A valine on a helix of the target, a bacterial DUF1844 domain-containing protein, lies just where the heavy-chain loops of an antibody Fv meet. Around it are threonines, glycines and leucines, with loops at the rim of the site.

Target sequence: MSSGDEKRGETFVMRGEARSASEESISFSTFIVGLGTAVLIHLGGAPNPETGQTEKDLPLARQNLDLLSMLRAKTRGNLTAEEEKLFDGLLADLRLRYVEATKR

Starting binder: VH: EVQLLESGGGLVQPGGSLRLSCAASGFIWHLSIMSWVRQAPGKGLEWVSSIYVFEPKTYYADSVKGRFTISRDNSKNTLYLQMNSLRAEDTAVYYCARAPFYLGKNYYDLEVWGQGTTVTVSS VL: QAVLTQPASLSASPGASASLTCTLRSGISVGSYNIYWYQQKPGSPPQYLLRYYSDSNKQQGSGVPSRFSGSKDASANAGILLISGLQSEDEADYYCMILHDNRLVFGGGTKLTVL

Predicted complex (target, then binder):
């Protein structure tokens, strides 16, 4: 029996500076929003948290956006209604932002 | 271009209720952590509540827990604060503020603030 | 005991530097926290200035002049906002903030007067 609630290996979400997250597993929604934030950073829409700088890297933005698109296809039939609505809304927003960034 | 606009403030008697709204535009809503921060007249900033818009995790200051409910409508890019059992000490300007979510990081830069809406709780 | 303590007021001359402190209570260490700074002028909402964790992990708010900078004084258990080359427009209230136990905690604020 494999379960998405099994707490092993990697946690992508760290909570509180002075406190580690409990051994909570990352939710799928948090995961795709995290990837969406990476796209936004490379579009120049948010500062890179490692450098503090806001810079465009359109090839890397496209690569991460393509990753999200591939995940959307691979998860077909396995998402809750809420997850589908979030993922589709996120992709639409990021794709529009990508097109706008290529015109400038 | 980035905007937060609060509404719903007013004068209310102790024990009464109000619902605040915060309409958002100009950023990707689904990547947001939204917060309410209040400021009593002549006083400092006090955090009230926060919500992760993409996953309904909510957090409250002890002073409002059980009386206030934070929520959002993701189809309208709108944040809400339902305030019940209001007390005189809840009198303040209420701001909404936005932080982007960073996976694997604990950053909480409230970069965008609204202009505030005033709540007065008085007999 | 307050989690963050700021002096209520500070005065400094135009062209000088002001060093605003944000002291964490005993039992928590400034070294473990991102320190966020906000400026607020009368009648206006707060404006985000910067975040400081370390010299290699910090972030300036959009449009915030480089004369605003953050640091830490570990021996005082304090975050520091340095404003160099003070201008009259820097006269404002300044708040520090941390994320502590999943809660945002603000300091009491410092009123900076430029005389």
């Amino acid at each position: 029996m494999s379960s998405g609630d099994e707490k092993r290996g990697e946690t992508f979400v760290m909570r509180g500076e002075a406190r580690s997250a409990s051994e909570e597993s990352i939710s799928f929604s948090t995961f795709i929003v995290g990837l969406g934030t990476a796209v936004l950073i490379h579009l120049g829409g948010a500062p890179n948290p490692e450098t503090g700088q806001t810079e465009k890297d359109l090839p890397l933005a496209r690569q991460n956006l393509d990753l999200l698109s591939m995940l959307r296809a691979k998860t077909r039939g396995n998402l809750t209604a809420e997850e589908e609505k979030l993922f589709d809304g996120l992709l639409a927003d990021l794709r529009l932002r990508y097109v706008e960034a290529t015109k400038r | 271009e980035v905007q937060l606009l609060e509404s719903g403030g007013g004068l209310v008697q102790p024990g009464g209720s109000l619902r605040l709204s915060c309409a958002a535009s100009g950023f990707i809503w689904h990547l947001s952590i939204m917060s309410w921060v209040r400021q009593a007249p002549g006083k400092g900033l006090e955090w009230v509540s926060s919500i992760y818009v993409f996953e309904p995790k909510t957090y409250y200051a002890d002073s409002v827990k059980g009386r206030f409910t934070i929520s959002r409508d993701n189809s309208k890019n709108t944040l809400y604060l339902q305030m019940n059992s209001l007390r005189a000490e809840d009198t303040a300007v209420y701001y909404c503020a936005r932080a982007p979510f960073y996976l694997g990081k604990n950053y909480y830069d409230l970069e965008v603030w609204g202009q505030g809406t005033t709540v007065t709780v008085s007999s | 005991q307050a989690v963050l303590t700021q002096p209520a007021s500070l005065s400094a001359s135009p062209g000088a530097s002001a060093s605003l402190t944000c002291t964490l209570r005993s039992g928590i260490s400034v070294g473990s926290y991102n320190i966020y700074w906000y400026q607020q002028k009368p009648g206006s909402p707060p404006q985000y200035l910067l975040r400081y964790y370390s010299d290699s992990n910090k972030q300036q708010g959009s449009g915030v002049p480089s004369r605003f900078s953050g640091s830490k004084d570990a021996s005082a258990n304090a975050g520091i906002l340095l404003i160099s080359g003070l201008q009259s427009e820097d006269e404002a209230d300044y708040y520090c903030m941390i994320l502590h136990d999943n809660r945002l905690v603000f300091g009491g604020g410092t009123k900076l007067t430029v005389l």

Every structure and binding effect here is inferred by computation, and none is measured. H: and L: mark the binder's heavy and light chains, each numbered sequentially, and unprefixed residues belong to the target. Each candidate mutates the working design, the best so far.

## Candidate 1

Problem: In CDR-H3, H:Y102 rests on T37 and P49, and H:G104 grazes M14. L:L99 brushes G16 and E17. Do H:Y102S, H:G104P and L:L99V improve affinity?

Solution: No, predicted affinity is poorer, so we keep the starting design. No reliable pose emerges. Lost aromatic packing or a stiffened loop could be responsible.

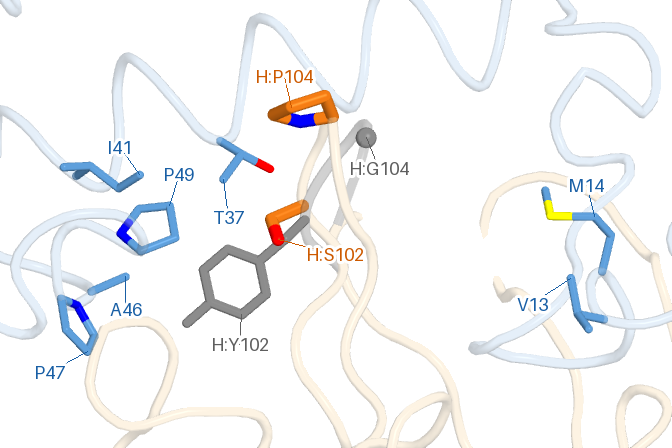
H:Y102S and H:G104P near M14, T37 and P49, with old side chains gray, new ones orange and target residues blue. Only one of the repeated predictions is pictured each time, with dashes for its possible hydrogen bonds; some don't hold up in repeat predictions, and the text doesn't count them.

## Candidate 2

Problem: H:N106 in CDR-H3 lies against E17, to which L:N34 in CDR-L1 hydrogen-bonds. True or false: H:N106P with L:N34Y costs binding.

Solution: True, much predicted binding is lost, and we drop the pair. The pose is uncertain. Proline may distort the loop, or tyrosine may crowd a spot suited to a small amide.

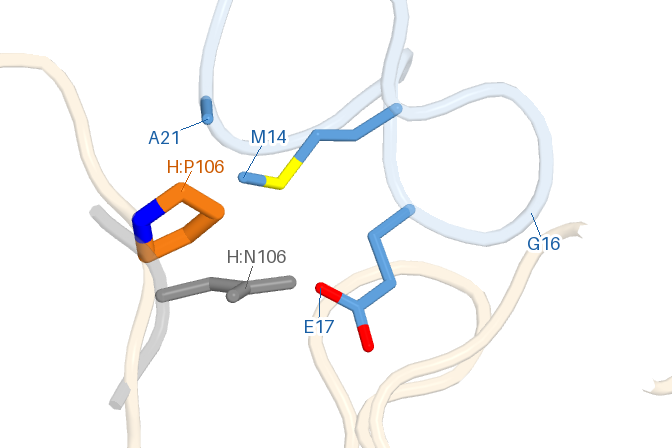
H:N106P beside M14, G16 and E17.

## Candidate 3

Problem: H:N106 touches E17, while H:E111, also in CDR-H3, has no lasting target contact. How do H:N106D and H:E111D alter the interaction?

Solution: The modelled interaction is enhanced, and this becomes the working design. Neither aspartate holds the target steadily. H:F101 gains packing on G34, and L:N34 loses a hydrogen bond to E17. The loop may settle differently, but the contacts do not clearly explain the gain.

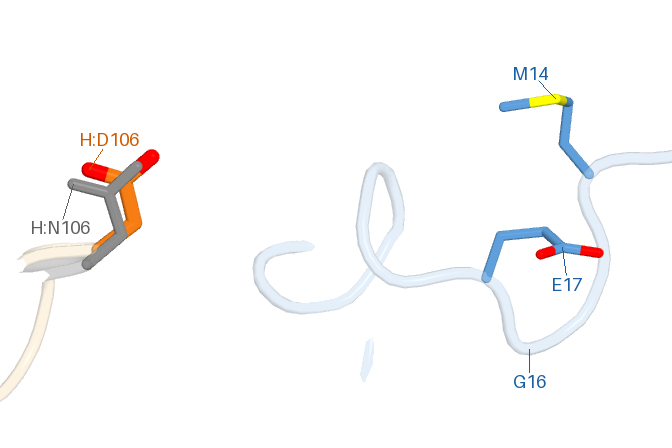
H:N106D beside M14, G16 and E17.

## Candidate 4

Problem: H:E55 in CDR-H2 hydrogen-bonds to S27 and T30, while L:N102 in CDR-L3 has no steady partner. Do H:E55F and L:N102R give better affinity?

Solution: No, computed affinity is far poorer, and we discard both. There is no dependable pose to inspect, but phenylalanine cannot accept those hydrogen bonds, a likely cost.

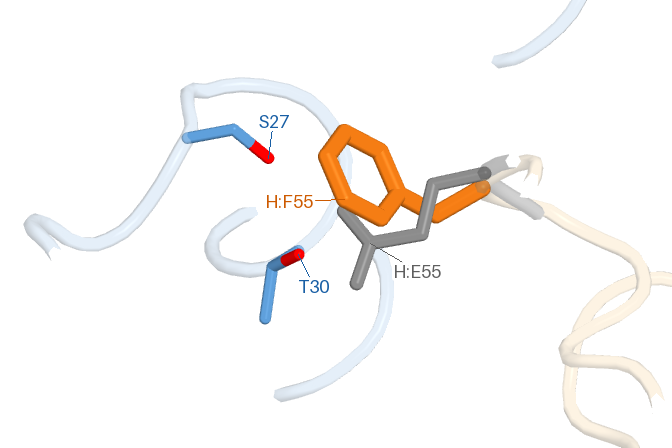
H:E55F with S27 and T30.

## Candidate 5

Problem: H:E55 bonds to S27 and T30, framework residue L:R51 skims P49, and L:D101 makes no stable contact. True or false: H:E55Y, L:R51W and L:D101V together weaken binding.

Solution: True, predicted binding falls sharply, and none is kept. The binder's placement is unclear. Despite its hydroxyl, tyrosine may be too bulky for this polar spot, though the light-chain mutations could also contribute.

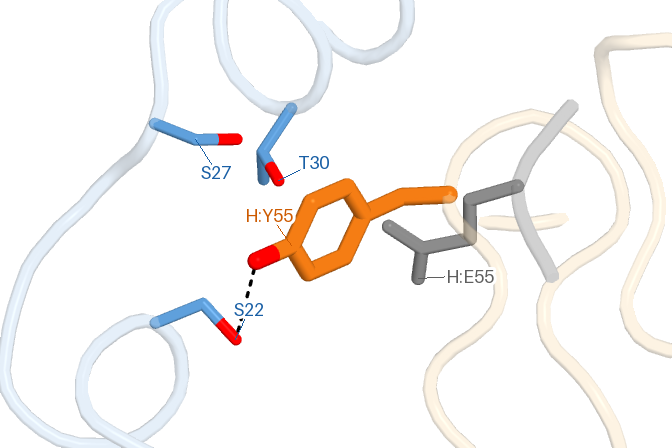
H:E55Y near S22, S27 and T30.

## Candidate 6

Problem: L:S29 in CDR-L1 has no regular contact with the target. What does L:S29N do to the interaction?

Solution: It leaves the predicted interaction about the same, and the working design stands. Asparagine also finds no partner, which probably explains the indifference.

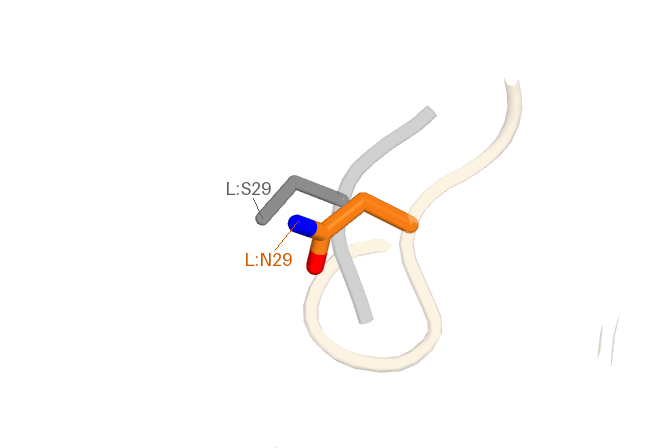
L:S29N, with no target residue close enough to draw.

## Candidate 7

Problem: H:L31 in CDR-H1 nestles among V33, G36, L40 and L90. Does H:L31K raise affinity?

Solution: No, expected affinity is far poorer, and leucine stays. No trustworthy pose remains, and here a single mutation is responsible. Burying a charge in this nonpolar patch probably costs hydration with nothing offered in return.

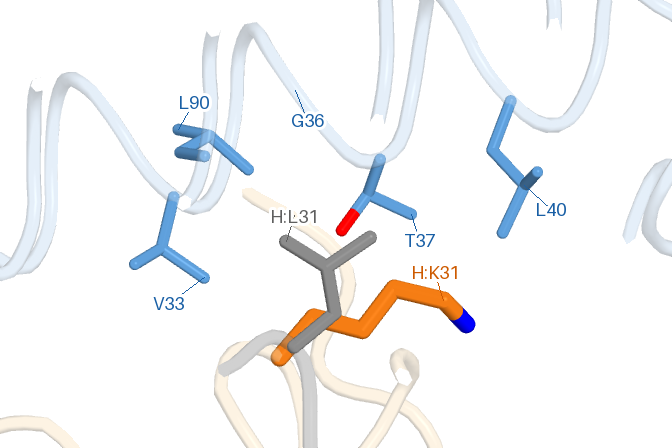
H:L31K among V33, G36, L40 and L90.

## Candidate 8

Problem: H:F54 in CDR-H2 covers T30, V33 and L86. H:F101 in CDR-H3 covers T30, V33 and G34, and its backbone bonds to T37. True or false: H:F54L with H:F101H sacrifices binding.

Solution: True, the computed loss is large, so both phenylalanines stay. The pose is unresolved. Smaller leucine and more polar histidine may cover V33 less well, but we cannot separate their effects.

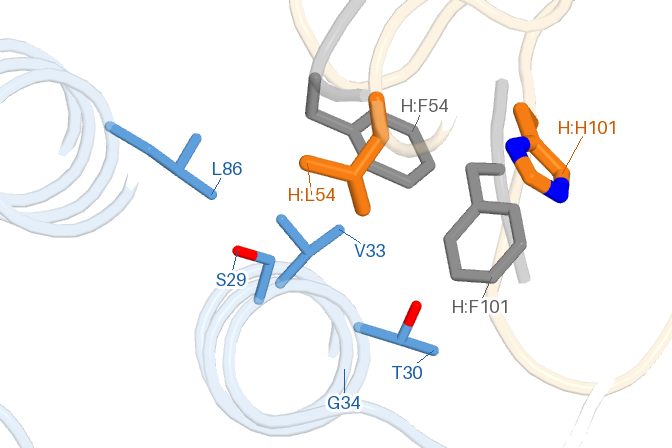
H:F54L and H:F101H around T30, V33, G34 and L86.

## Candidate 9

Problem: H:K57 in CDR-H2 just reaches E24, while H:F101 lies on T30, V33 and G34. How do H:K57N and H:F101T change the interaction?

Solution: The predicted interaction is greatly diminished, and we reject the pair. No convincing pose is found. Threonine's inability to span the ring's footprint seems the likelier cause, since the lysine's contact is marginal.

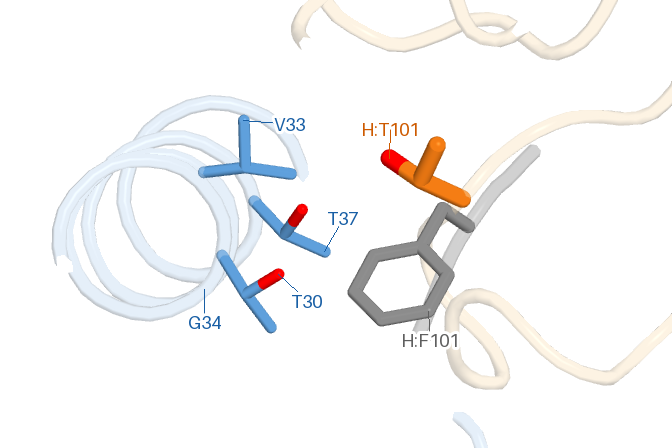
H:F101T against T30, V33, G34 and T37.

## Candidate 10

Problem: H:H30 in CDR-H1 leans on L86, L:S29 has no steady contact, and L:N57 in CDR-L2 grazes P49. Do H:H30L, L:S29N and L:N57H improve on the working design's affinity?

Solution: Yes, predicted affinity is better, and all three carry forward. H:L30 meets L86, G89 and L90, while L:H57 only brushes E50 and L:N29 stays unengaged. Broader hydrophobic packing is the plausible reason, though it is not isolated.

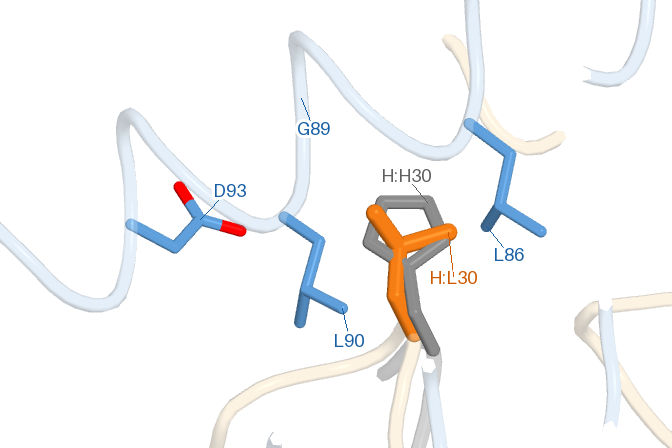
H:H30L beside L86, G89 and L90.

## Candidate 11

Problem: In CDR-H3, H:G104 skims F12 and M14, H:D106 skims M14 through G16, and H:Y107 rests on P49. True or false: H:G104S, H:D106Y and H:Y107N cost binding.

Solution: True, modelled binding drops, and we keep none. H:S104 grazes M14, H:Y106 grazes E50, and H:N107 holds nothing steadily. H:L103 leaves I26, and the salt bridge from H:K105 to E50 breaks. These losses apparently outweigh new contacts from L:H57 to E50 and from H:F54 to S29.

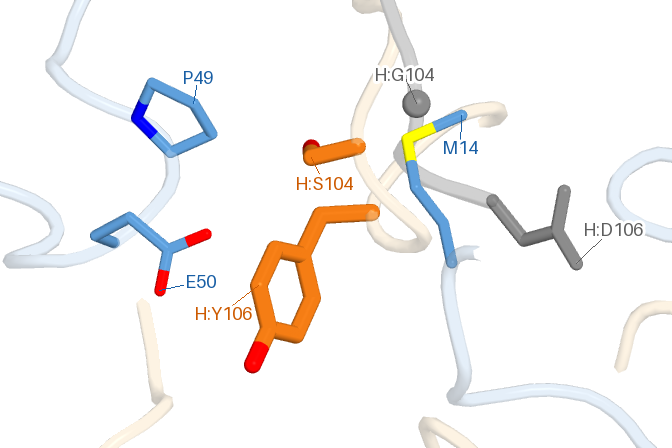
H:D106Y and H:G104S near M14, P49 and E50, with the old binder laid onto the new pose.

## Candidate 12

Problem: H:F54 presses on T30, V33 and L86. How does H:F54D alone alter the interaction?

Solution: The computed interaction is much diminished, and phenylalanine stays. The binder shifts, and aspartate hydrogen-bonds to S27. H:V53 picks up V33 and H:L103 picks up F31, but H:E55 loses T30 and H:L30 loses G89. A polar bond seems a poor exchange for the ring's nonpolar packing.

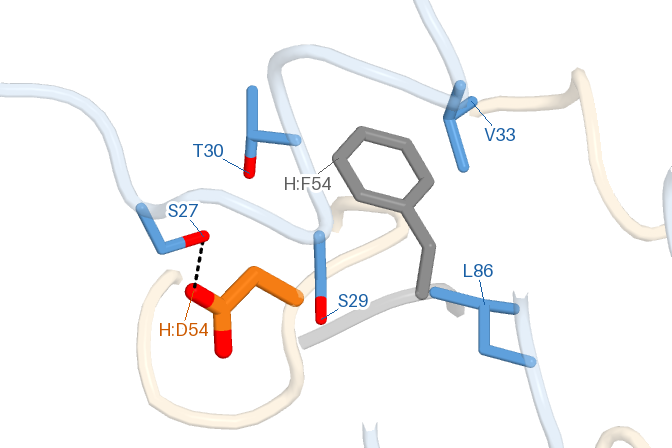
H:F54D near S27, T30, V33 and L86.

## Candidate 13

Problem: H:L30 contacts L86, G89 and L90, H:D106 brushes M14 through G16, and L:H57 brushes E50. Do the reversions H:L30H, H:D106N and L:H57N give better affinity?

Solution: No, predicted affinity is poorer, so the working design holds. H:H30 reaches only L86, and L:N57 grazes P49. H:N106 regains E17 and bonds to its backbone, and H:K57 forms a salt bridge with E24. These polar gains apparently cannot replace the leucine's packing.

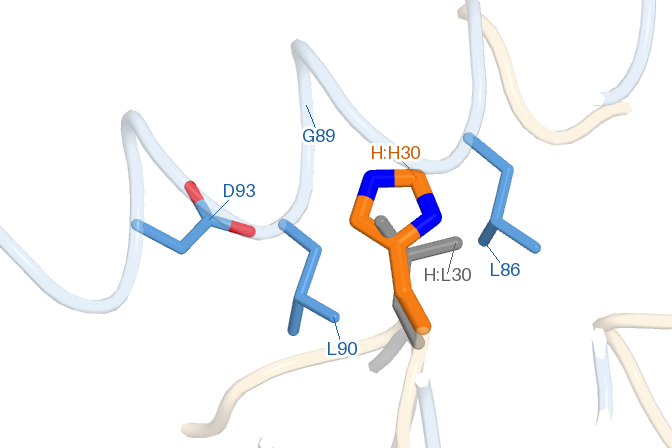
H:L30H beside L86, G89 and L90.

## Candidate 14

Problem: L:L99 in CDR-L3 now has no persistent target contact. True or false: L:L99Y costs binding.

Solution: False, predicted binding is about the same, and without a gain we keep leucine. Tyrosine makes no steady contact either, so its bulk probably matters little.

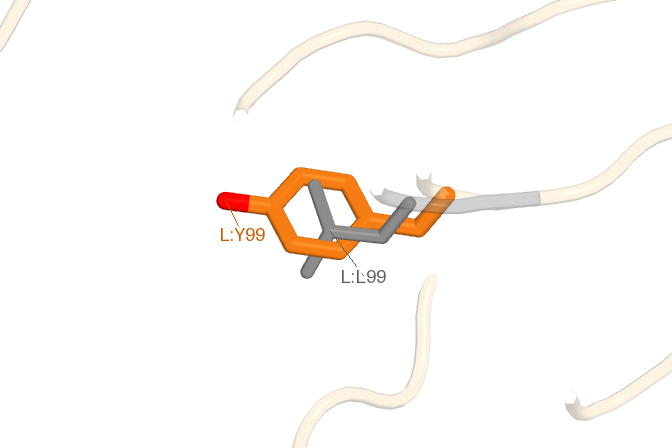
L:L99Y, with no target residue near enough to show.

## Candidate 15

Problem: H:L31 sits among V33, G36, L40 and L90, H:E55 bonds to S27 and T30, and L:N102 lacks a steady partner. How do H:L31Y, H:E55N and L:N102D affect the interaction?

Solution: The modelled interaction is diminished, and we discard them. H:Y31 adds T37, H:N55 bonds only to T30, and L:D102 grazes S20 and S22. As the pose shifts, H:K57 pairs with E24, but H:I28 loses D93, H:L30 loses G89 and H:F101 loses V33. Tyrosine may displace its neighbours, and asparagine may be too short to reach both hydroxyls.

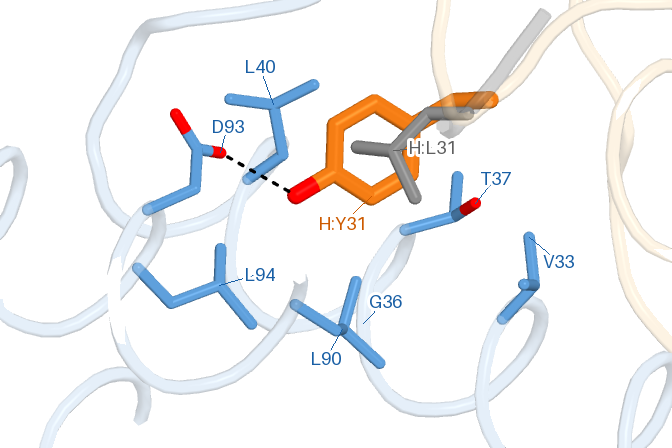
H:L31Y among V33, G36, T37, L40 and L90.

## Candidate 16

Problem: H:P100 in CDR-H3 makes no lasting contact with the target. Does H:P100L improve affinity?

Solution: Yes, predicted affinity is far better, and this becomes the working design. The pose adjusts, leucine settles on T37 and L40, and H:L31 also reaches T37. The new side chain probably extends the hydrophobic interface, and removing proline may free the backbone to fit.

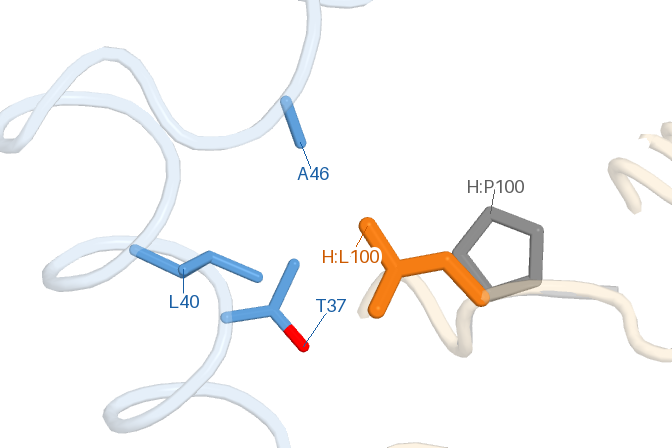
H:P100L near T37, L40 and A46.

## Candidate 17

Problem: In CDR-H1, the backbone of H:G26 now bonds to R97, and H:L31 touches V33, G36, T37, L40 and L90. True or false: H:G26T with H:L31F weakens binding.

Solution: True, the expected loss is large, and neither is kept. The binder shifts and the R97 bond disappears. H:F31 gains L94 but leaves V33 and T37, while H:I28, H:L30 and H:F101 each lose packing. The ring may be too large, as tyrosine seems to be, and threonine may disfavor the glycine's backbone shape.

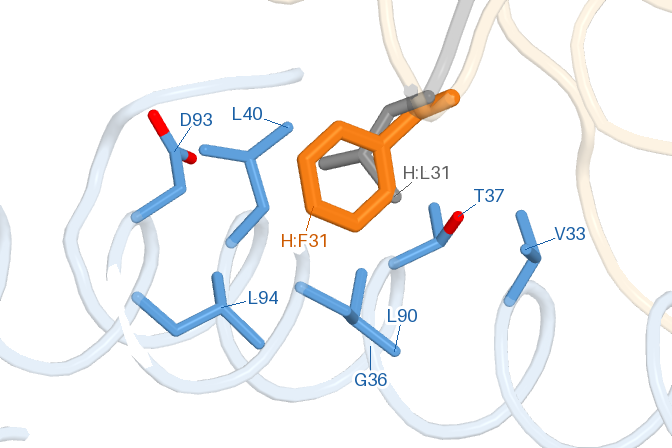
H:L31F among V33, T37, L40, L90 and L94.

## What the target wants

The best design is candidate 16, predicted to bind far better than the start and with a confidently modelled interface. It carries H:H30L, H:P100L, H:N106D, H:E111D, L:S29N and L:N57H.

Final binder: VH: EVQLLESGGGLVQPGGSLRLSCAASGFIWLLSIMSWVRQAPGKGLEWVSSIYVFEPKTYYADSVKGRFTISRDNSKNTLYLQMNSLRAEDTAVYYCARALFYLGKDYYDLDVWGQGTTVTVSS VL: QAVLTQPASLSASPGASASLTCTLRSGINVGSYNIYWYQQKPGSPPQYLLRYYSDSHKQQGSGVPSRFSGSKDASANAGILLISGLQSEDEADYYCMILHDNRLVFGGGTKLTVL

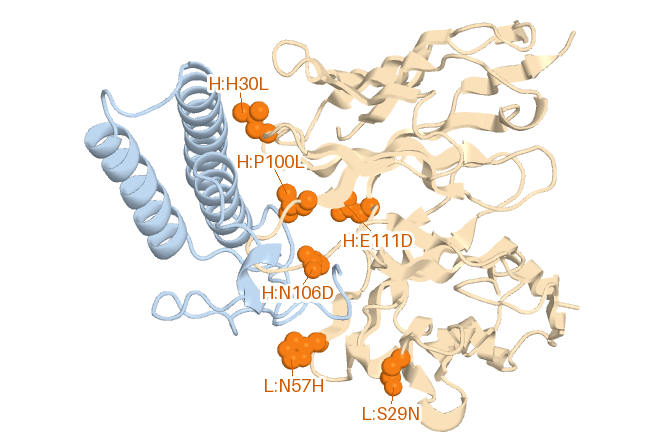
The final complex, with the target pale blue, the binder pale orange and side chains that differ from the start as orange spheres.

The predictions favor nonpolar coverage of the target's helices by the heavy chain. Leucine suits H:100 against T37 and L40, H:31 between V33, L40 and L90, and probably H:30 along L86 to L90. Phenylalanines at H:54 and H:101 cover T30 and V33.

At the rim, the evidence comes from combined mutations and is less certain. It favors keeping H:E55 for the S27 and T30 hydroxyls, H:Y102 and H:Y107 against P49, and H:G26 beside R97. Positions L:29 and L:99 appear tolerant of the single mutations tried.

Above all, the predictions argue against charge in the nonpolar patch, as with lysine at H:31 or aspartate at H:54. Candidates with aromatic rings at H:31 or H:55, or smaller polar residues at H:101, also fare poorly in the models.